The binder in this study covers a patch of mixed character on its target, a TIGR02281 family clan AA aspartic protease from Bacteroidota (the sequence may be just one domain of the protein). The patch takes in a helical stretch, the neighbouring strands and some loops. The binder, a 94-residue miniprotein, meets it with its first and third helices.

Target: MQERWEASRTESVQVQRAGGSNILKMREERGTYYVPITINGIPMEFIFDTGASIISISAAEAIFLMRQGKLLESDILGTSYFSDATGTISEGTRINLREVQIGNKKLTNVEASVVHNMEAPLLLGQSALNRFGKVTIDYRNNQLTLE

Starting binder: SEEKGYFKIILRILIRIFKKIKKKMKKEEEEDEEERKEFEKLSKEIEELIKILEKDEGVDFRDDDMDLLDKALEILKKMQKLVEKMKKKRRKKR

Here is the predicted structure of the unmutated complex.
């Protein structure tokens, strides 16, 4: 029996229902904080990044969602362009995520961008975070509170 | 079937990634002949797969097309890593 694996799996998501705050445990690795998020019913792990304007996912994850029937042709909204820190213009694909669950909250119709890179990081950005009135980070306890 | 709809979209994303990788490779102007030859080999392999997949996209969707798509995506991953490796080498020399 792999007790350590099971304990880690059971601690990945804590969902609080009515009457409580929406508090999530983040996983920290080398200074990067990861948040469990369910996209269209598929559990994933995103980097918490207040500097990102929109949720972004890799091409590999977008393709996975398509194969699972969780990202449809009607969810493809068009082309997007971004500048990186070097001034290079990058192309992406704008998509609609029909349901984004973060802790005990379900958001509907959240815009995201598919980065045209197979292994780009998954970023939790403002397109989901601005749906909350208060975002509190407790780095000592690795907790994210979304109100 | 529903796989036909996904196949077309995935193939378009794959082609866009491939074009982006080739553009980045041209910017690197890599002089390491072994790495250049490896990139050219991978580029030819993926071009052949895209040709097959584009033909099948029409009316001839085949059972193994998803496997071919997976192979093309793996080649793309290799090409991406190769370009990133060349980029790191250039920055260290400068």
């Amino acid at each position: 029996m792999q007790e350590r694996w099971e304990a880690s799996r059971t601690e990945s998501v804590q969902v609080q229902r009515a009457g409580g705050s929406n508090i999530l445990k983040m996983r920290e690795e080398r200074g990067t904080y990861y948040v469990p998020i369910t996209i269209n019913g598929i559990p994933m792990e995103f980097i918490f990044d207040t500097g990102a304007s929109i949720i972004s996912i890799s091409a590999a994850e977008a393709i996975f969602l398509m194969r699972q029937g969780k990202l449809l042709e009607s969810d493809i909204l068009g082309t997007s362009y971004f500048s990186d820190a070097t001034g290079t213009i990058s192309e992406g694909t704008r998509i609609n995520l029909r349901e984004v669950q973060i802790g005990n909250k379900k958001l509907t119709n959240v815009e995201a961008s598919v980065v045209h890179n197979m292994e780009a990081p998954l970023l939790l950005g403002q397109s989901a975070l601005n749906r909350f009135g208060k975002v509190t980070i407790d780095y000592r306890n690795n907790q994210l509170t979304l109100e | 079937s529903e796989e036909k709809g996904y196949f077309k979209i995935i193939l378009r994303i794959l082609i866009r990634i491939f074009k982006k990788i080739k553009k980045k490779m041209k910017k690197e102007e890599e002089e390491d002949e072994e790495e250049r030859k490896e990139f050219e080999k991978l580029s030819k392999e993926i071009e052949e797969l895209i040709k097959i997949l584009e033909k099948d996209e029409g009316v001839d969707f085949r059972d193994d097309d998803m496997d071919l798509l997976d192979k093309a995506l793996e080649i793309l991953k290799k090409m991406q890593k190769l370009v990133e490796k060349m980029k790191k080498k250039r920055r260290k020399k400068r």

All structures here come from modelling, and every effect on binding is predicted from those models rather than measured. Each step makes one or two substitutions in the working design, the best binder so far, and is compared with it.

## Step 1: Gln80Ala

Q: What does Gln80Ala do in the binder's third helix?

A: Computed binding goes down. Gln80 hydrogen-bonds to the target's Asn117 and to the backbone of its Met118, whereas alanine keeps no steady contact. A methyl group can form neither bond, which probably explains the loss. Gln80 stays.

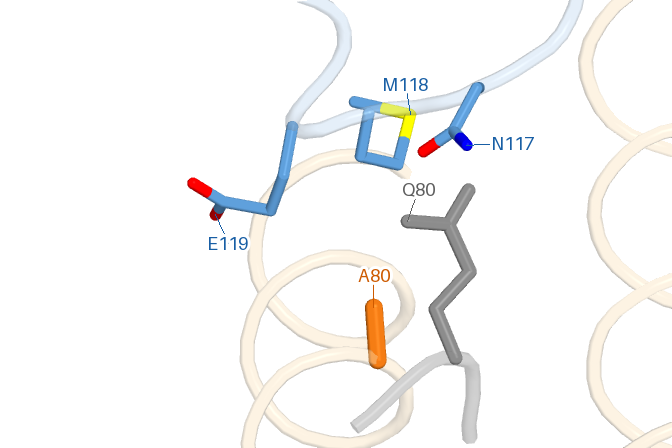
Gln80Ala beside the target's Asn117, Met118 and Glu119, with the old side chain in gray, the new one in orange and target residues in blue. These views use one predicted model apiece and draw its polar contacts as dashes; the text goes by what most predictions agree on, which may be fewer bonds.

## Step 2: Leu69Pro

Q: How does Leu69Pro, earlier in the same helix, fare?

A: It is predicted to be very harmful. Leu69 only grazes the target's Arg67, yet with proline the binder has no reliable docked position. Proline lacks a backbone NH and tends to break helices, so the damage is probably to the binder's own structure. Leucine remains.

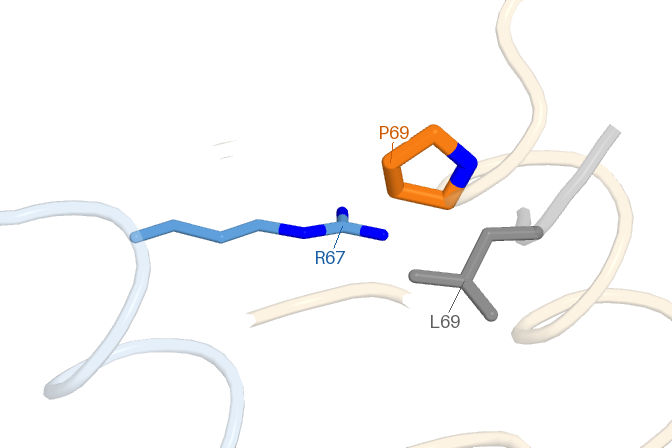
Leu69Pro, overlaid on the earlier design's pose, near the target's Arg67.

## Step 3: Leu73Glu + Lys81Arg

Q: What comes of Leu73Glu + Lys81Arg, both in the third helix?

A: Computed binding goes up. The binder's Glu73 rests against the target's Ile63 and Met118 as leucine did, since glutamate has a nonpolar stem beneath its charge. Lys81 hardly reached the target's Glu119, but arginine forms a salt bridge with it. Elsewhere, the binder's Arg16 loses a hydrogen bond to the target's Thr79.

The new bridge is a plausible source of the gain, though neither substitution can be credited alone. Both join the working design.

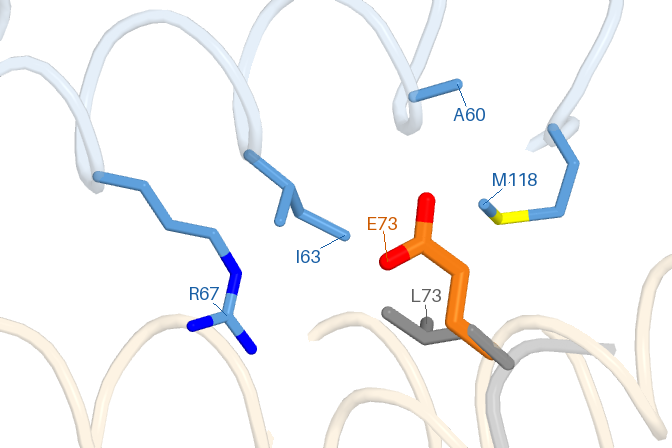
Leu73Glu with the target's Ala60, Ile63, Arg67 and Met118.

## Step 4: Leu14Phe + Gln80His

Q: What happens with Leu14Phe + Gln80His, one in each contacting helix?

A: Computed binding drops sharply, and the model cannot place the binder with confidence. Leu14 had lightly touched the target's Ile63 and Met118, while Gln80 had bonded to Asn117 and the Met118 backbone. Phenylalanine may crowd its site, and histidine's rigid ring may not reproduce glutamine's bonds. Either or both could be responsible, and neither is kept.

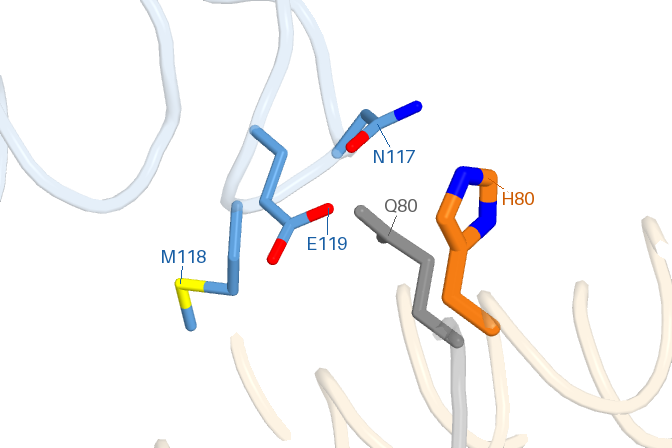
Gln80His beside the target's Asn117, Met118 and Glu119.

## Step 5: Ile13Val

Q: How much does Ile13Val, which removes one carbon from the first helix, matter?

A: It is predicted to be strongly harmful. Ile13 brushes the target's Ala59, Met66, Thr93 and His116, but valine brushes only Ala59. The binder's own Met66 gains a contact with the target's Arg67, evidently too little to compensate. The smaller side chain probably leaves a hollow underfilled, so isoleucine stays.

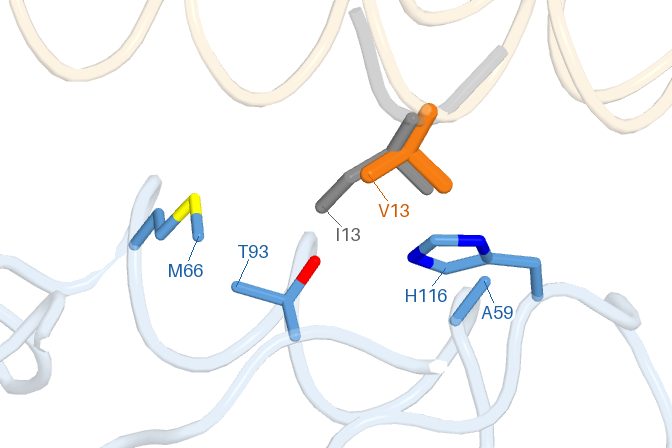
Ile13Val among the target's Ala59, Met66, Thr93 and His116.

## Step 6: Arg16Phe + Arg81Lys

Q: What is the effect of Arg16Phe + Arg81Lys?

A: Computed binding goes down steeply. Phe16, in the first helix, still leans on the target's His116 but cannot form arginine's salt bridge with Glu91. In the third helix, Lys81 keeps the bridge to the target's Glu119, and elsewhere the binder's Leu14 gains packing against Ile63. The missing Glu91 bridge is the likelier cause, although this pair cannot prove it. Both arginines remain.

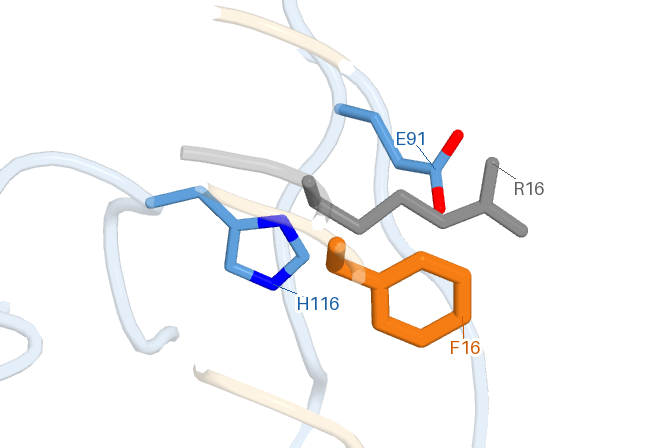
Arg16Phe next to the target's Glu91 and His116.

## Step 7: Ile9Tyr + Asp70Glu

Q: Where does Ile9Tyr + Asp70Glu leave the design?

A: The pair is predicted to be harmless, with no clear benefit. In the first helix, Tyr9 keeps isoleucine's contacts with the target's Glu73 and Ile76 but loses Met66. In the third, Glu70 preserves the salt bridge to the target's Arg67 and also packs against it. The binder's Lys8 gains a bridge to the target's Glu73, and its Gln80 settles against Met118. Gains and losses may cancel, and the working design is unchanged.

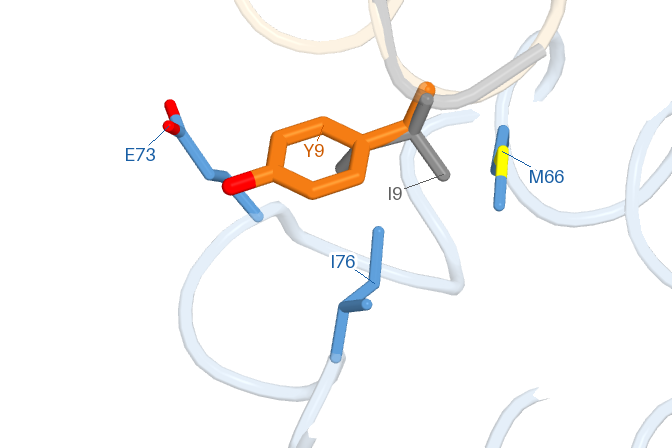
Ile9Tyr with the target's Met66, Glu73 and Ile76.

## Step 8: Lys20Asn

Q: What does Lys20Asn do further along the first helix?

A: This substitution is predicted to be helpful. Lys20 only skims the target's Ser90 and His116, whereas asparagine hydrogen-bonds to the His116 backbone. The binder's Gln80 also gains packing against Met118. A short amide seems to suit this spot better than a long, flexible side chain, and Asn20 is carried forward.

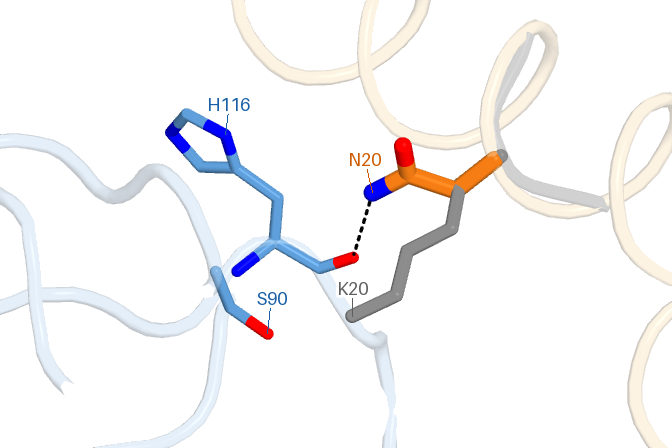
Lys20Asn near the target's Ser90 and His116.

## Step 9: Ile13Leu

Q: How does Ile13Leu, a change of shape at equal size, turn out?

A: Computed binding rises. Isoleucine's glancing contacts give way to real packing against the target's Ala59, Ile63 and Val114. Leucine branches further from the backbone, which may put its bulk deeper into this nonpolar hollow, where valine falls short.

Nearby, the binder's Lys8 bridges to the target's Glu73, Ile10 gains contact with Arg67, and Ile9 trades the target's Ile76 for Leu72. Leu13 enters the working design.

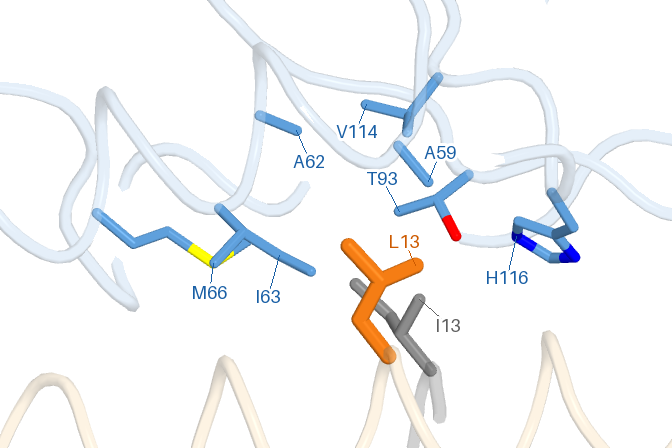
Ile13Leu among the target's Ala59, Ala62, Ile63, Met66, Thr93, Val114 and His116.

## Step 10: Ile10Ala

Q: What follows from Ile10Ala, one helical turn away?

A: It is predicted to be harmful. Ile10 lies against the target's Ile63, Met66 and Arg67, while alanine just grazes Met66. The binder's Tyr6 gains a hydrogen bond to Arg67 and its Leu14 packs against Ile63, but these apparently cannot replace the lost nonpolar bulk. Ile10 is retained.

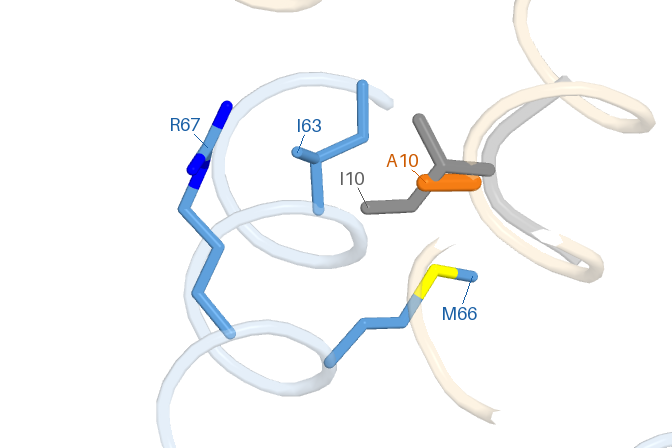
Ile10Ala facing the target's Ile63, Met66 and Arg67.

## Step 11: Gln80Ala

Q: What does Gln80Ala do in the current working design?

A: Computed binding goes down, this time by a large margin. Gln80 now packs against the target's Asn117 and Met118 as well as hydrogen-bonding to both, and alanine gives all of that up.

Other contacts shift too. The binder's Lys24 bonds to Asn117, Lys8 loses its salt bridge, Tyr6 moves from the target's Arg67 to Leu72, and Ile9 from Leu72 to the target's Ile76. The greater cost may reflect how much more Gln80 now does, and it stays.

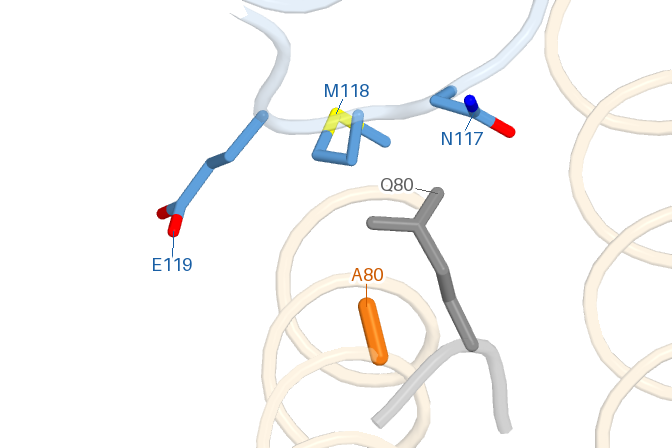
Gln80Ala beside the target's Asn117, Met118 and Glu119.

## Step 12: Leu76Gln

Q: How does Leu76Gln, in the binder's third helix, fare?

A: The prediction is that it is very harmful. Glutamine actually packs against the target's Met118, which leucine hardly touches. However, the binder's Gln80 loses its hydrogen bond to Asn117, and Lys8 its bridge to the target's Glu73. The local contact does not explain the drop; leucine may instead help hold the binder's helices in register. It is kept.

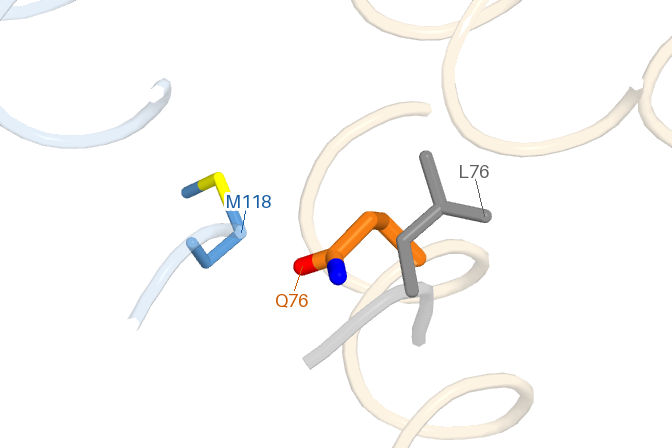
Leu76Gln next to the target's Met118.

## Step 13: Glu73Asp

Q: What does shortening a binder acid with Glu73Asp do?

A: It lowers computed binding. By now the binder's Glu73 forms a salt bridge with the target's Arg67 as well as packing against Ile63 and Met118. Aspartate keeps only Met118, and the binder's Ile10 also loses touch with Arg67. The charge is the same, so the longer stem probably matters for both packing and reach. Glutamate remains.

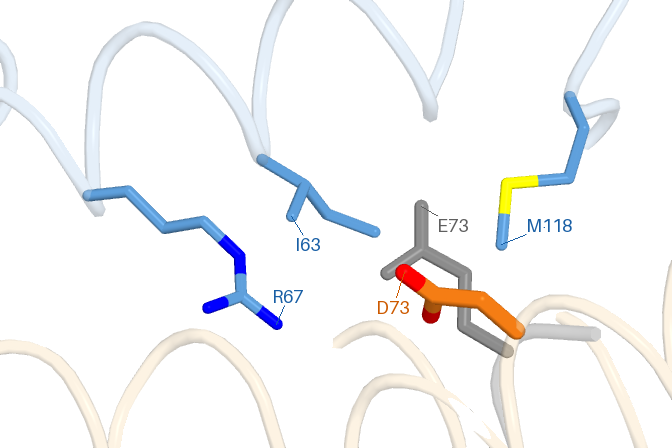
Glu73Asp with the target's Ile63, Arg67 and Met118.

## Step 14: Leu76Asp

Q: What results from putting a charge into the third helix with Leu76Asp?

A: Computed binding falls a long way, and no dependable binding position emerges. Leucine's faint contact with the target's Met118 seems too minor to account for that. Together with the glutamine result, this suggests a site that needs a nonpolar residue, perhaps to support the fold. Leu76 stays.

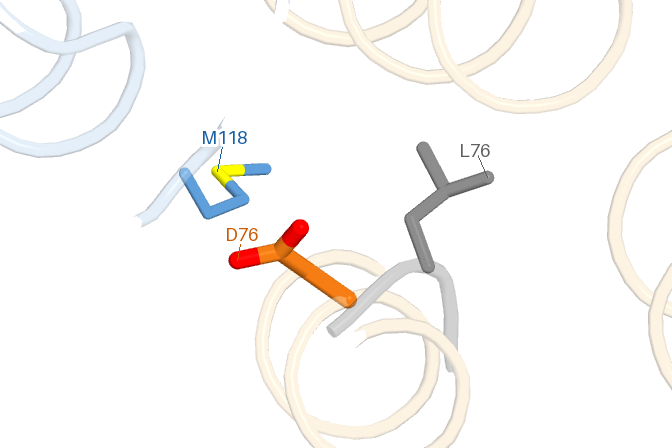
Leu76Asp, overlaid on the earlier design's pose, near the target's Met118.

## Step 15: Arg16Glu

Q: What does the charge reversal Arg16Glu do?

A: It is predicted to be harmful. In the working design, Arg16 again hydrogen-bonds to the target's Thr79, bridges to Glu91 and leans on His116. Glutamate keeps the His116 packing but places a negative charge near Glu91, and the binder's Lys8 loses its bridge too. Like phenylalanine earlier, it forfeits the pairing with Glu91, which suggests a need for positive charge. Arg16 is retained.

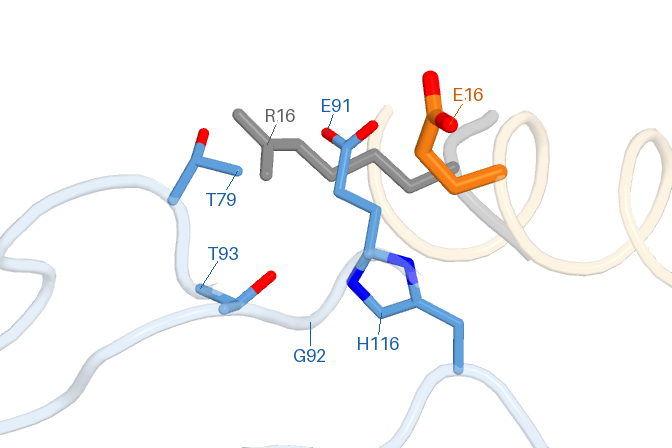
Arg16Glu among the target's Thr79, Glu91, Gly92, Thr93 and His116.

## What this target wants

The best design carries Ile13Leu + Lys20Asn + Leu73Glu + Lys81Arg. Its computed binding is far better than the starting binder's, and its interface is modelled with confidence.

Final binder: SEEKGYFKIILRLLIRIFKNIKKKMKKEEEEDEEERKEFEKLSKEIEELIKILEKDEGVDFRDDDMDLLDKAEEILKKMQRLVEKMKKKRRKKR

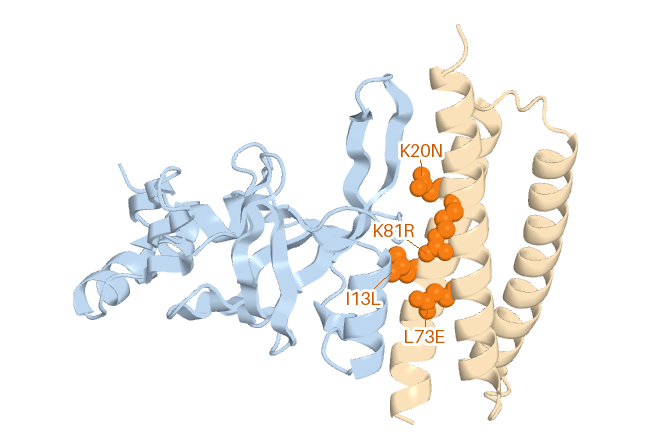
The whole final complex, with the target in pale blue, the binder in pale orange and side chains that differ from the start as orange spheres.

The predictions favor a well-filled nonpolar centre. The binder's Ile10 and Leu13 cover the target's Ala59, Ile63, Met66 and Val114, flanked by Tyr6, Ile9 and Ile17. At position 13, leucine does better than isoleucine, and valine much worse.

Along the target's loop from His116 to Met118, they favor amides that can bond to the backbone, namely Asn20 and Gln80. Around the edge, they favor opposite charges: Arg16 for the target's Glu91, and Asp70 and the long-stemmed Glu73 for its Arg67. The binder's Arg81 pairs with Glu119, and its Lys8 and Arg12 with the target's Glu73, though none of these three is tested alone.

The models argue against shrinking binder residues 10, 13, 73 or 80, and against placing an acid opposite the target's Glu91. They also disfavor proline at binder position 69 and polar residues at 76, two sites that scarcely touch the target but may keep the binder in shape.